The binder covers a largely hydrophobic surface of helices, strands and loops on its target, a type II toxin-antitoxin system PemK/MazF family toxin from the Burkholderia cepacia complex.

The target sequence: MIYRSANRQPVAGHVPDAGDIIWVNAGPTKGHEQDAFRPWVCLSGKAFNDASGLAHCVPCTTNVKDSPWEVEIPGLPKKTAALWAHGKTLDWRARGAVHYGETASEDVMNRIKLRIARLLDIPILK

The starting design, a 71-residue minibinder: GEKEEEKEFEIRLLAAIIKKNKKKAKEALKKASGEDAKELKEAIKSYEKFLKAMKKFLKANGLTHLFPLLQ

Folding the sequences together gives this model.
């Protein structure tokens, strides 16, 4: 589980950009919303996210199993991985997404995109 | 050039993800009932909303040649 520090402040007025780690309650039902408040890696770019109020994201986990369905995100306080096959479109504005300044590196983002592109048989441009 | 190609790749990737997930949700809905069907219908609406927003975004940014990706 990515830690939350009571001493860290949300970035005011943040618009998610590709690579940002945002915290969003994407839970399915009432009464379970606290369990659904979790970190996500944003894949869609800032201009689209700002214009639409939407962002396509993949969830993070600290229960890392070193499986092929995971891309590790180094540099965080706990061992963390992106679940690259479990992406979801989030209404980040309406759900009040929170950003604490954490990001996935360009290398991590490229690994996530490459895995998804290979799964979906999309030509690699680079 | 290179920045534009990266933007087009990202758009292609996102469109493929949403289209695939929408197709999977529609197929699953054929076999679903109760709350499962409700959740699948909401997911499909979310995917359709994303595709509409992407089309609007592409038009606003002079990228209408990419519209076929959203079909």

The binder's first helix lies across the target's His56 and its C-terminal stretch from Lys113 to Leu125. The second helix covers the target's Phe48 and Thr89. All structures and effects on binding here are computed, so treat them as plausible estimates rather than measurements. Each candidate is built on the baseline, the best design so far, and compared with it.

## Candidate 1: Ile18 and Lys49

Q: Is the binder predicted to be better with serine in place of Ile18 and valine in place of Lys49? Ile18 rests on target His56, while Lys49 lies against target Leu54 and forms a salt bridge with target Asp91.

A: No, predicted worse, so the baseline stays. Ser18 only grazes target His56, and Val49 only grazes target Leu54. Thinner packing and the lost salt bridge may both contribute.

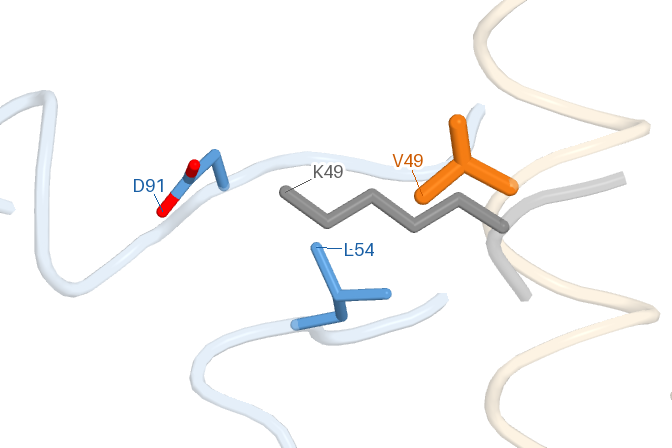
Valine in place of Lys49 beside target Leu54 and Asp91, with the old side chain gray, the new one orange and target residues blue. Only one of the repeated predictions is pictured each time, with dashes for its possible hydrogen bonds; the discussion ignores those that don't recur across predictions.

## Candidate 2: Lys20 and Phe50

Q: Is binding stronger or weaker with arginine in place of Lys20 and tyrosine in place of Phe50? Lys20 touches target Leu120, and Phe50 sits among target Phe48, His56 and Thr89.

A: Weaker, by prediction. The binder cannot be placed reliably, so its new contacts are unknown. Tyrosine's hydroxyl may be hard to bury here, though the arginine could also be responsible.

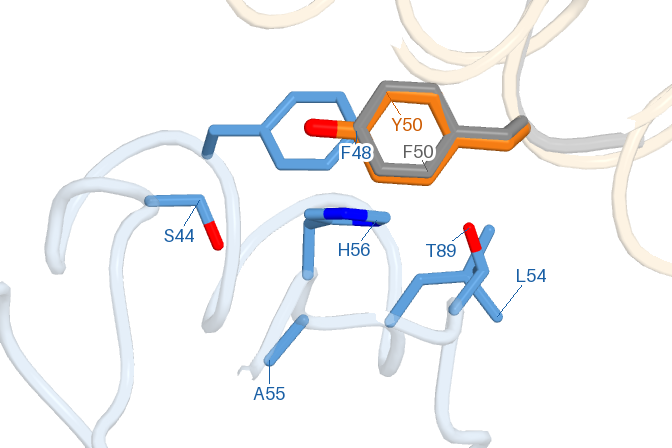
Tyrosine in place of Phe50, near target Phe48, His56 and Thr89.

## Candidate 3: Lys49 and Phe57

Q: Do tyrosine in place of Lys49 and valine in place of Phe57 make a stronger binder? Both sit on the second helix, Lys49 meeting target Leu54 and Asp91, and Phe57 covering target Ala47 and Phe48.

A: No, it is predicted to be far weaker, and the modelled complex is uncertain. Tyrosine cannot form the salt bridge and valine lacks phenylalanine's reach, so either could be costly.

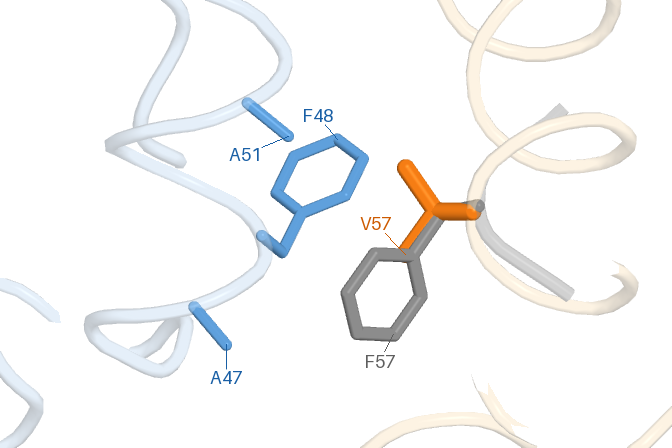
Valine in place of Phe57, overlaid on the earlier pose beside target Ala47, Phe48 and Ala51.

## Candidate 4: Glu10 and Ile17

Q: Is the binder predicted to improve with leucine in place of Glu10 and valine in place of Ile17? On the first helix, Glu10 forms a salt bridge with target Lys113, and Ile17 contacts target His56, Ile116 and Leu120.

A: Yes, predicted better, and both mutations enter the baseline. Leu10 just brushes target Leu43 and Lys113, while Val17 keeps target His56 and Leu120. These sparser contacts do not explain the gain.

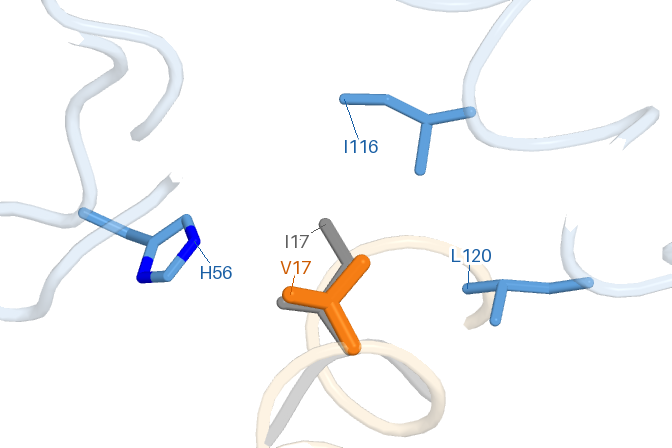
Valine in place of Ile17, with target His56, Ile116 and Leu120.

## Candidate 5: Glu39 and Phe50

Q: Do aspartate in place of Glu39 and serine in place of Phe50 strengthen or weaken binding? Glu39 skims target Pro28, and Phe50 now nestles against target Phe48, Leu54, His56 and Thr89.

A: Predicted binding is much weaker, with no dependable placement of the binder. A small, polar serine probably leaves the ring's space unfilled, although this pair alone cannot separate the two mutations.

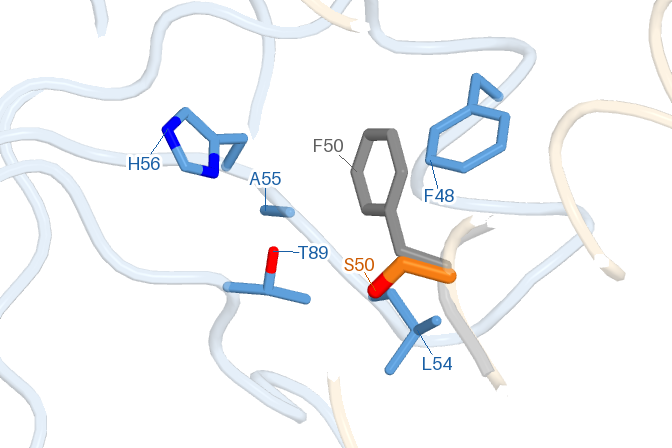
Serine in place of Phe50, overlaid on the earlier pose among target Phe48, Leu54, His56 and Thr89.

## Candidate 6: Tyr47 and Phe50

Q: Is the binder stronger with glutamate in place of both Tyr47 and Phe50? Tyr47 leans on target Thr89, at the edge of the target patch around Phe48 and His56 that Phe50 covers.

A: No, it is expected to be far weaker, and its position on the target is unresolved. Two aromatic rings disappear together, and burying a charge at position 50 is likely to be expensive.

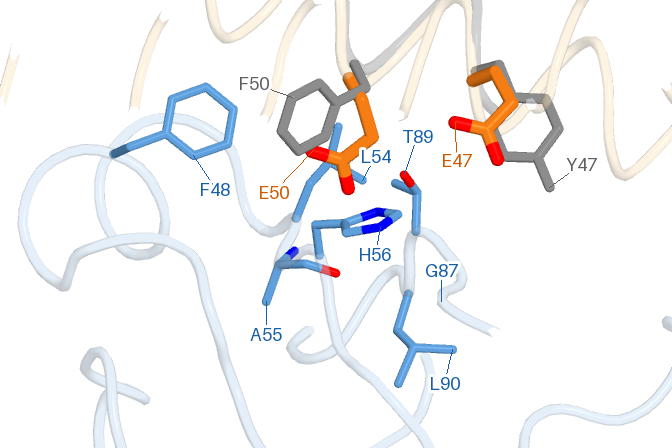
Glutamate in place of Tyr47 and Phe50, overlaid on the earlier pose near target Phe48, His56 and Thr89.

## Candidate 7: Lys38 and Phe57

Q: Are tyrosine in place of Lys38 and alanine in place of Phe57 predicted to give a better binder? Lys38 has no consistent target contact, while Phe57 lies over target Ala47 and Phe48.

A: No, predicted far worse. Tyr38 also finds no steady partner, and Ala57 scarcely reaches target Phe48. Losing the ring is the likelier cause, consistent with the candidate carrying valine there, though neither mutation is tested alone.

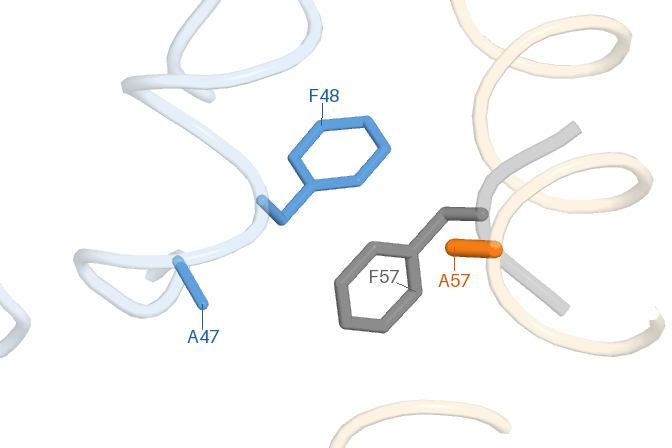
Alanine in place of Phe57, facing target Ala47 and Phe48.

## Candidate 8: Glu2 and Phe9

Q: Is the binder stronger or weaker with arginine in place of Glu2 and tyrosine in place of Phe9? Early in the first helix, Glu2 makes no lasting contact, and Phe9 currently touches target Ala117.

A: Stronger, as modelled, and both mutations carry forward. Tyr9 lies against target Ile124 and Leu125, while Arg2 and the unchanged Glu6 also meet Leu125. Binder Phe50 loses contact with target Leu54. The pair plausibly helps by enclosing the target's hydrophobic tail, since even charged side chains offer nonpolar stems.

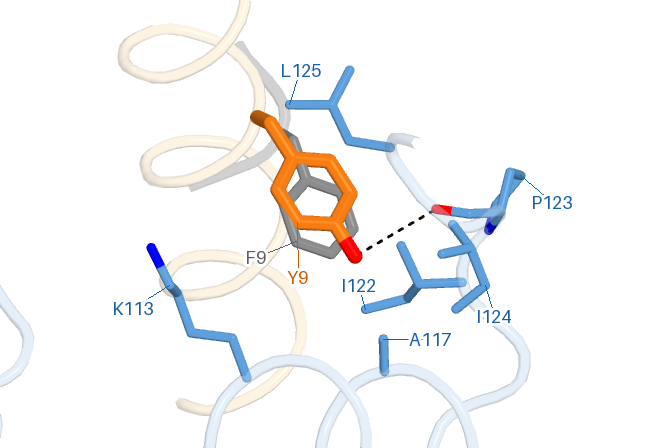
Tyrosine in place of Phe9, near target Ala117, Ile124 and Leu125.

## Candidate 9: Glu6 and Lys20

Q: Do leucine in place of Glu6 and methionine in place of Lys20 make a stronger binder? Glu6 contacts target Leu125, and Lys20 contacts target Leu120.

A: No, it is predicted to be weaker. Both replacements keep those partners, and binder Phe50 regains target Leu54. However, binder Arg2 loses target Leu125 and binder Ala16 loses target Ile122, which may outweigh any benefit of greasier side chains.

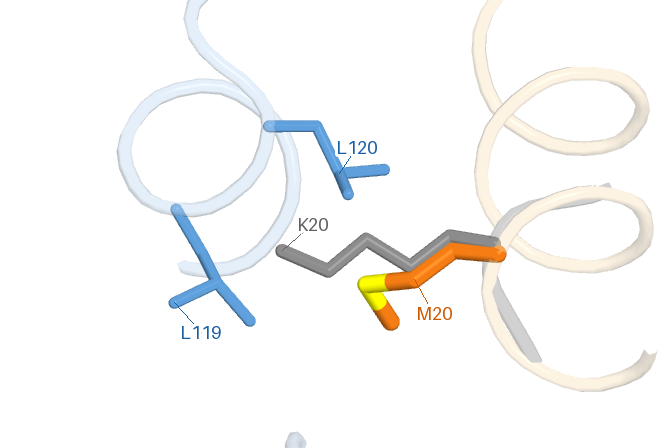
Methionine in place of Lys20, beside target Leu119 and Leu120.

## Candidate 10: Ile18

Q: Is the binder predicted to be better with valine in place of Ile18, a first-helix residue that rests on target His56?

A: Yes, predicted better, and Val18 joins the baseline. It keeps that contact, while neighboring Val17 trades target His56 for target Ile116. Trimming one carbon may let the helix settle more comfortably while keeping its face nonpolar.

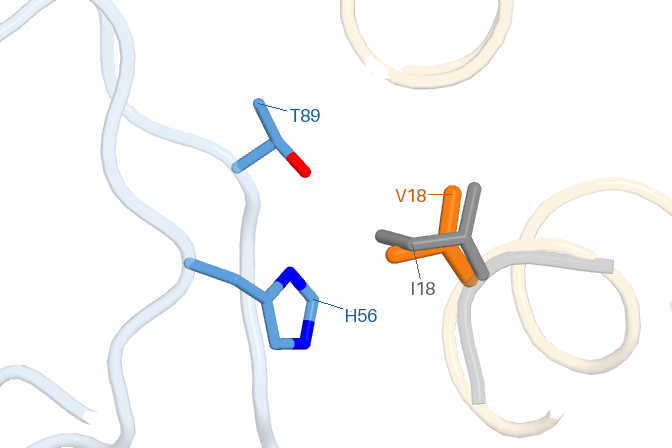
Valine in place of Ile18, with target His56 and Thr89.

## Candidate 11: Glu6 and Asn21

Q: Do arginine in place of Glu6 and tryptophan in place of Asn21 strengthen or weaken binding? Glu6 touches target Leu125, and Asn21 hydrogen bonds to the backbone of target Gly87.

A: They weaken it in the prediction. Trp21 reaches target Ala85, Leu119 and Leu120, and binder Leu14, Lys20 and Lys24 gain contacts too. But the Gly87 bond disappears, binder Arg2 and Arg6 do not hold target Leu125, and binder Leu13 leaves target Ile116 and Ala117. The new packing apparently fails to repay those losses.

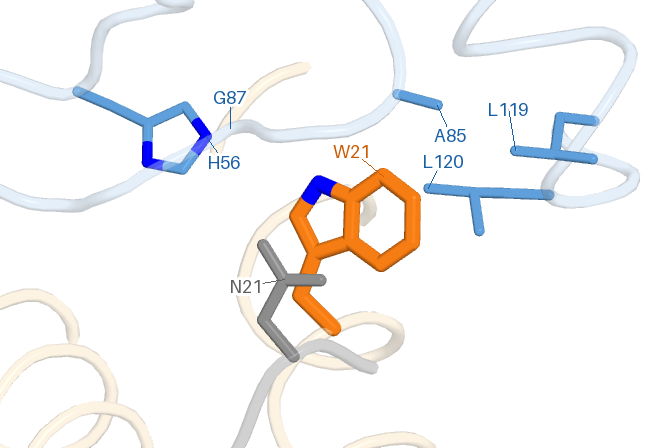
Tryptophan in place of Asn21, near target Ala85, Gly87, Leu119 and Leu120.

## Candidate 12: Phe50

Q: Is the binder stronger with leucine in place of Phe50, whose ring meets target Phe48, His56 and Thr89?

A: No, computed binding is far weaker, and no trustworthy complex emerges. This mutation stands alone, so the loss belongs to position 50. Hydrophobicity seems insufficient, and the site probably needs phenylalanine's size and flat shape.

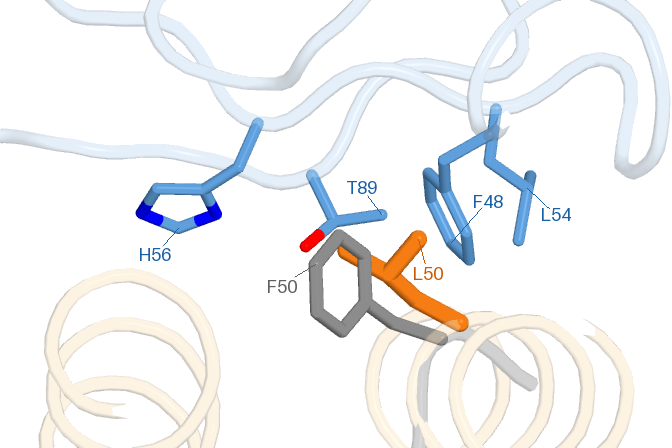
Leucine in place of Phe50, overlaid on the earlier pose with target Phe48, Leu54, His56 and Thr89.

## Candidate 13: Glu27 and Ser46

Q: Are lysine in place of Glu27 and alanine in place of Ser46 predicted to improve the binder? Glu27 has no stable target partner, and Ser46 sits against target Thr89.

A: No, predicted comparable, so the baseline stays. Lys27 remains unengaged, Ala46 keeps target Thr89, and binder Leu14 picks up target Leu43. The serine hydroxyl appears dispensable.

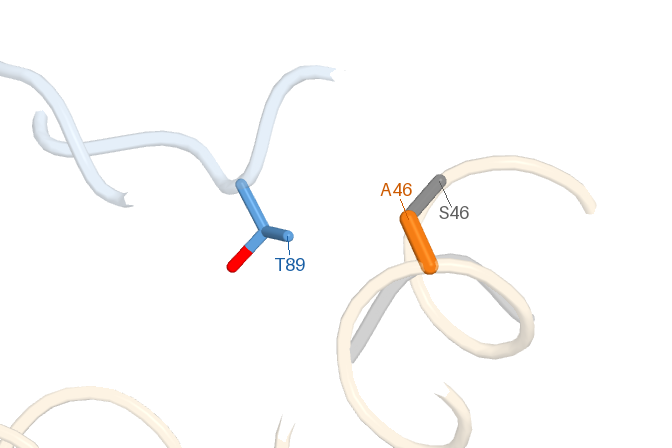
Alanine in place of Ser46, beside target Thr89.

## Candidate 14: Ala43 and Tyr47

Q: Is binding stronger or weaker with asparagine in place of Ala43 and aspartate in place of Tyr47? On the second helix, Ala43 makes no regular contact, while Tyr47 lies across target Lys88 and Thr89.

A: Predicted stronger, and both mutations are kept. Asp47 hydrogen bonds to target Thr89, Asn43 lightly touches target Lys88, and binder Val17 returns from target Ile116 to His56. Short polar groups may suit this polar strand, with the nearby lysine favoring a negative charge, but neither mutation can take sole credit.

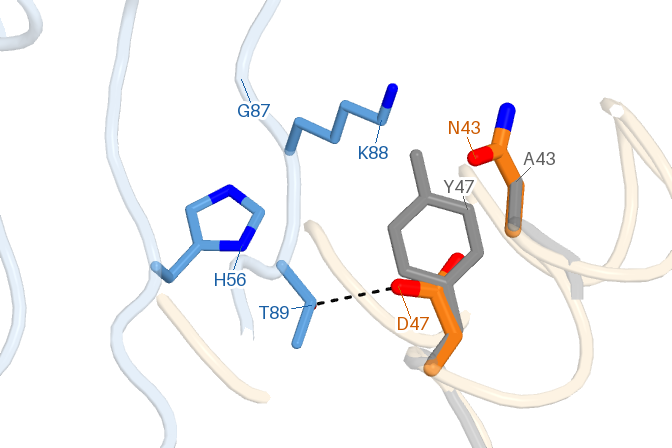
Aspartate in place of Tyr47 and asparagine in place of Ala43, near target Lys88 and Thr89.

## Candidate 15: Lys20

Q: Is the binder stronger with glutamate in place of Lys20, which runs alongside target Leu120?

A: No, it is expected to bind about as well, and lysine stays. Glu20 holds the same contact despite the reversed charge, suggesting that the side chain's carbon stem does the work.

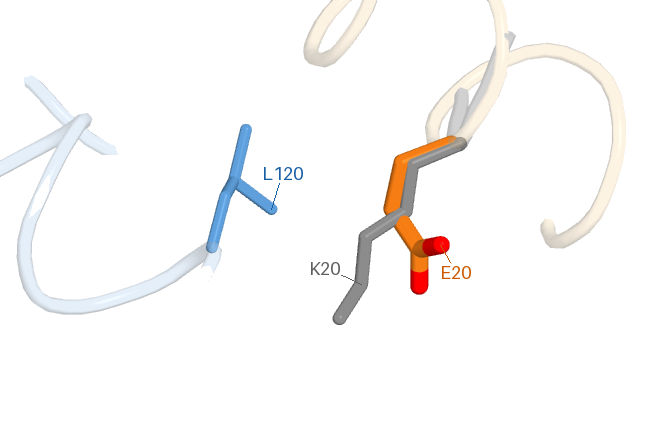
Glutamate in place of Lys20, next to target Leu120.

## Candidate 16: Glu6 and Arg12

Q: Is the binder predicted to be better with valine in place of Glu6 and methionine in place of Arg12? Glu6 meets target Leu125, and Arg12 meets target Ile122.

A: No, predicted comparable, and neither is adopted. Both contacts persist, while binder Tyr9 exchanges packing against target Ile124 for a hydrogen bond to the backbone of target Pro123. The original stems may already supply enough nonpolar surface.

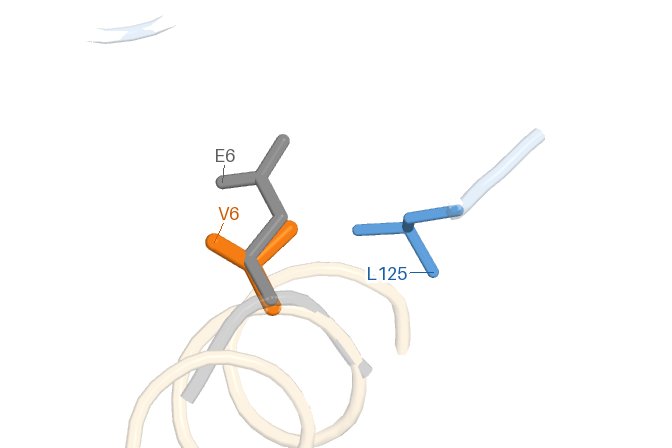
Valine in place of Glu6, beside target Leu125.

## Candidate 17: Glu39

Q: Is the binder stronger or weaker with aspartate in place of Glu39, which now only skims target Lys88?

A: Neither, it is predicted to be on par, so the baseline is unchanged. Asp39 settles against target Pro28 without evident benefit. Although the baseline differs, this points to serine at position 50 as the cause of candidate 5's large drop.

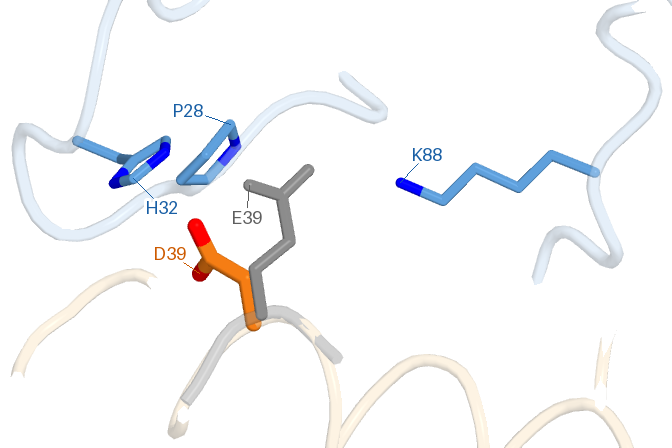
Aspartate in place of Glu39, with target Pro28, His32 and Lys88.

## What this target wants

The best design overall is candidate 14: GRKEEEKEYLIRLLAAVVKKNKKKAKEALKKASGEDAKELKENIKSDEKFLKAMKKFLKANGLTHLFPLLQ

It carries the new residues Arg2, Tyr9, Leu10, Val17, Val18, Asn43 and Asp47. It is predicted to bind far better than the starting design, with a confidently modelled interface.

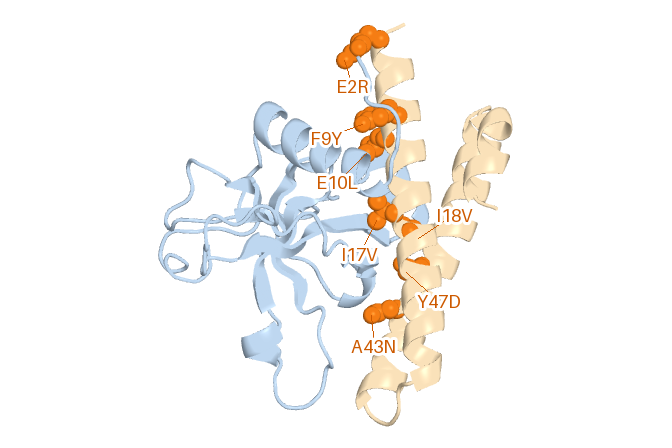
The whole final complex, with the target pale blue, the binder pale orange and side chains that differ from the start as orange spheres.

On the second helix, the predictions favor phenylalanine at binder positions 50 and 57, joined by Ala53 and Met54 around target Phe48. The evidence is firmest for Phe50, since Phe57 only changes alongside other residues. Facing target Lys88 and Thr89, they favor the polar pair Asn43 and Asp47, with serine or alanine acceptable at binder position 46.

On the first helix, they favor a nonpolar face of Leu13, Leu14, Ala16 and the compact Val17 and Val18, spanning the target's His56 and C-terminal helix and reaching its Ile122. Binder Asn21 adds a hydrogen bond to the target backbone, and the Arg2 and Tyr9 pair covers the target's tail.

The predictions argue against replacing either second-helix phenylalanine and, less firmly, against replacing binder Lys49 or putting a bulky ring at position 21. They also show no reward for the greasier combinations tried at binder positions 6, 12 and 20, where long charged side chains already meet the target's hydrophobic residues.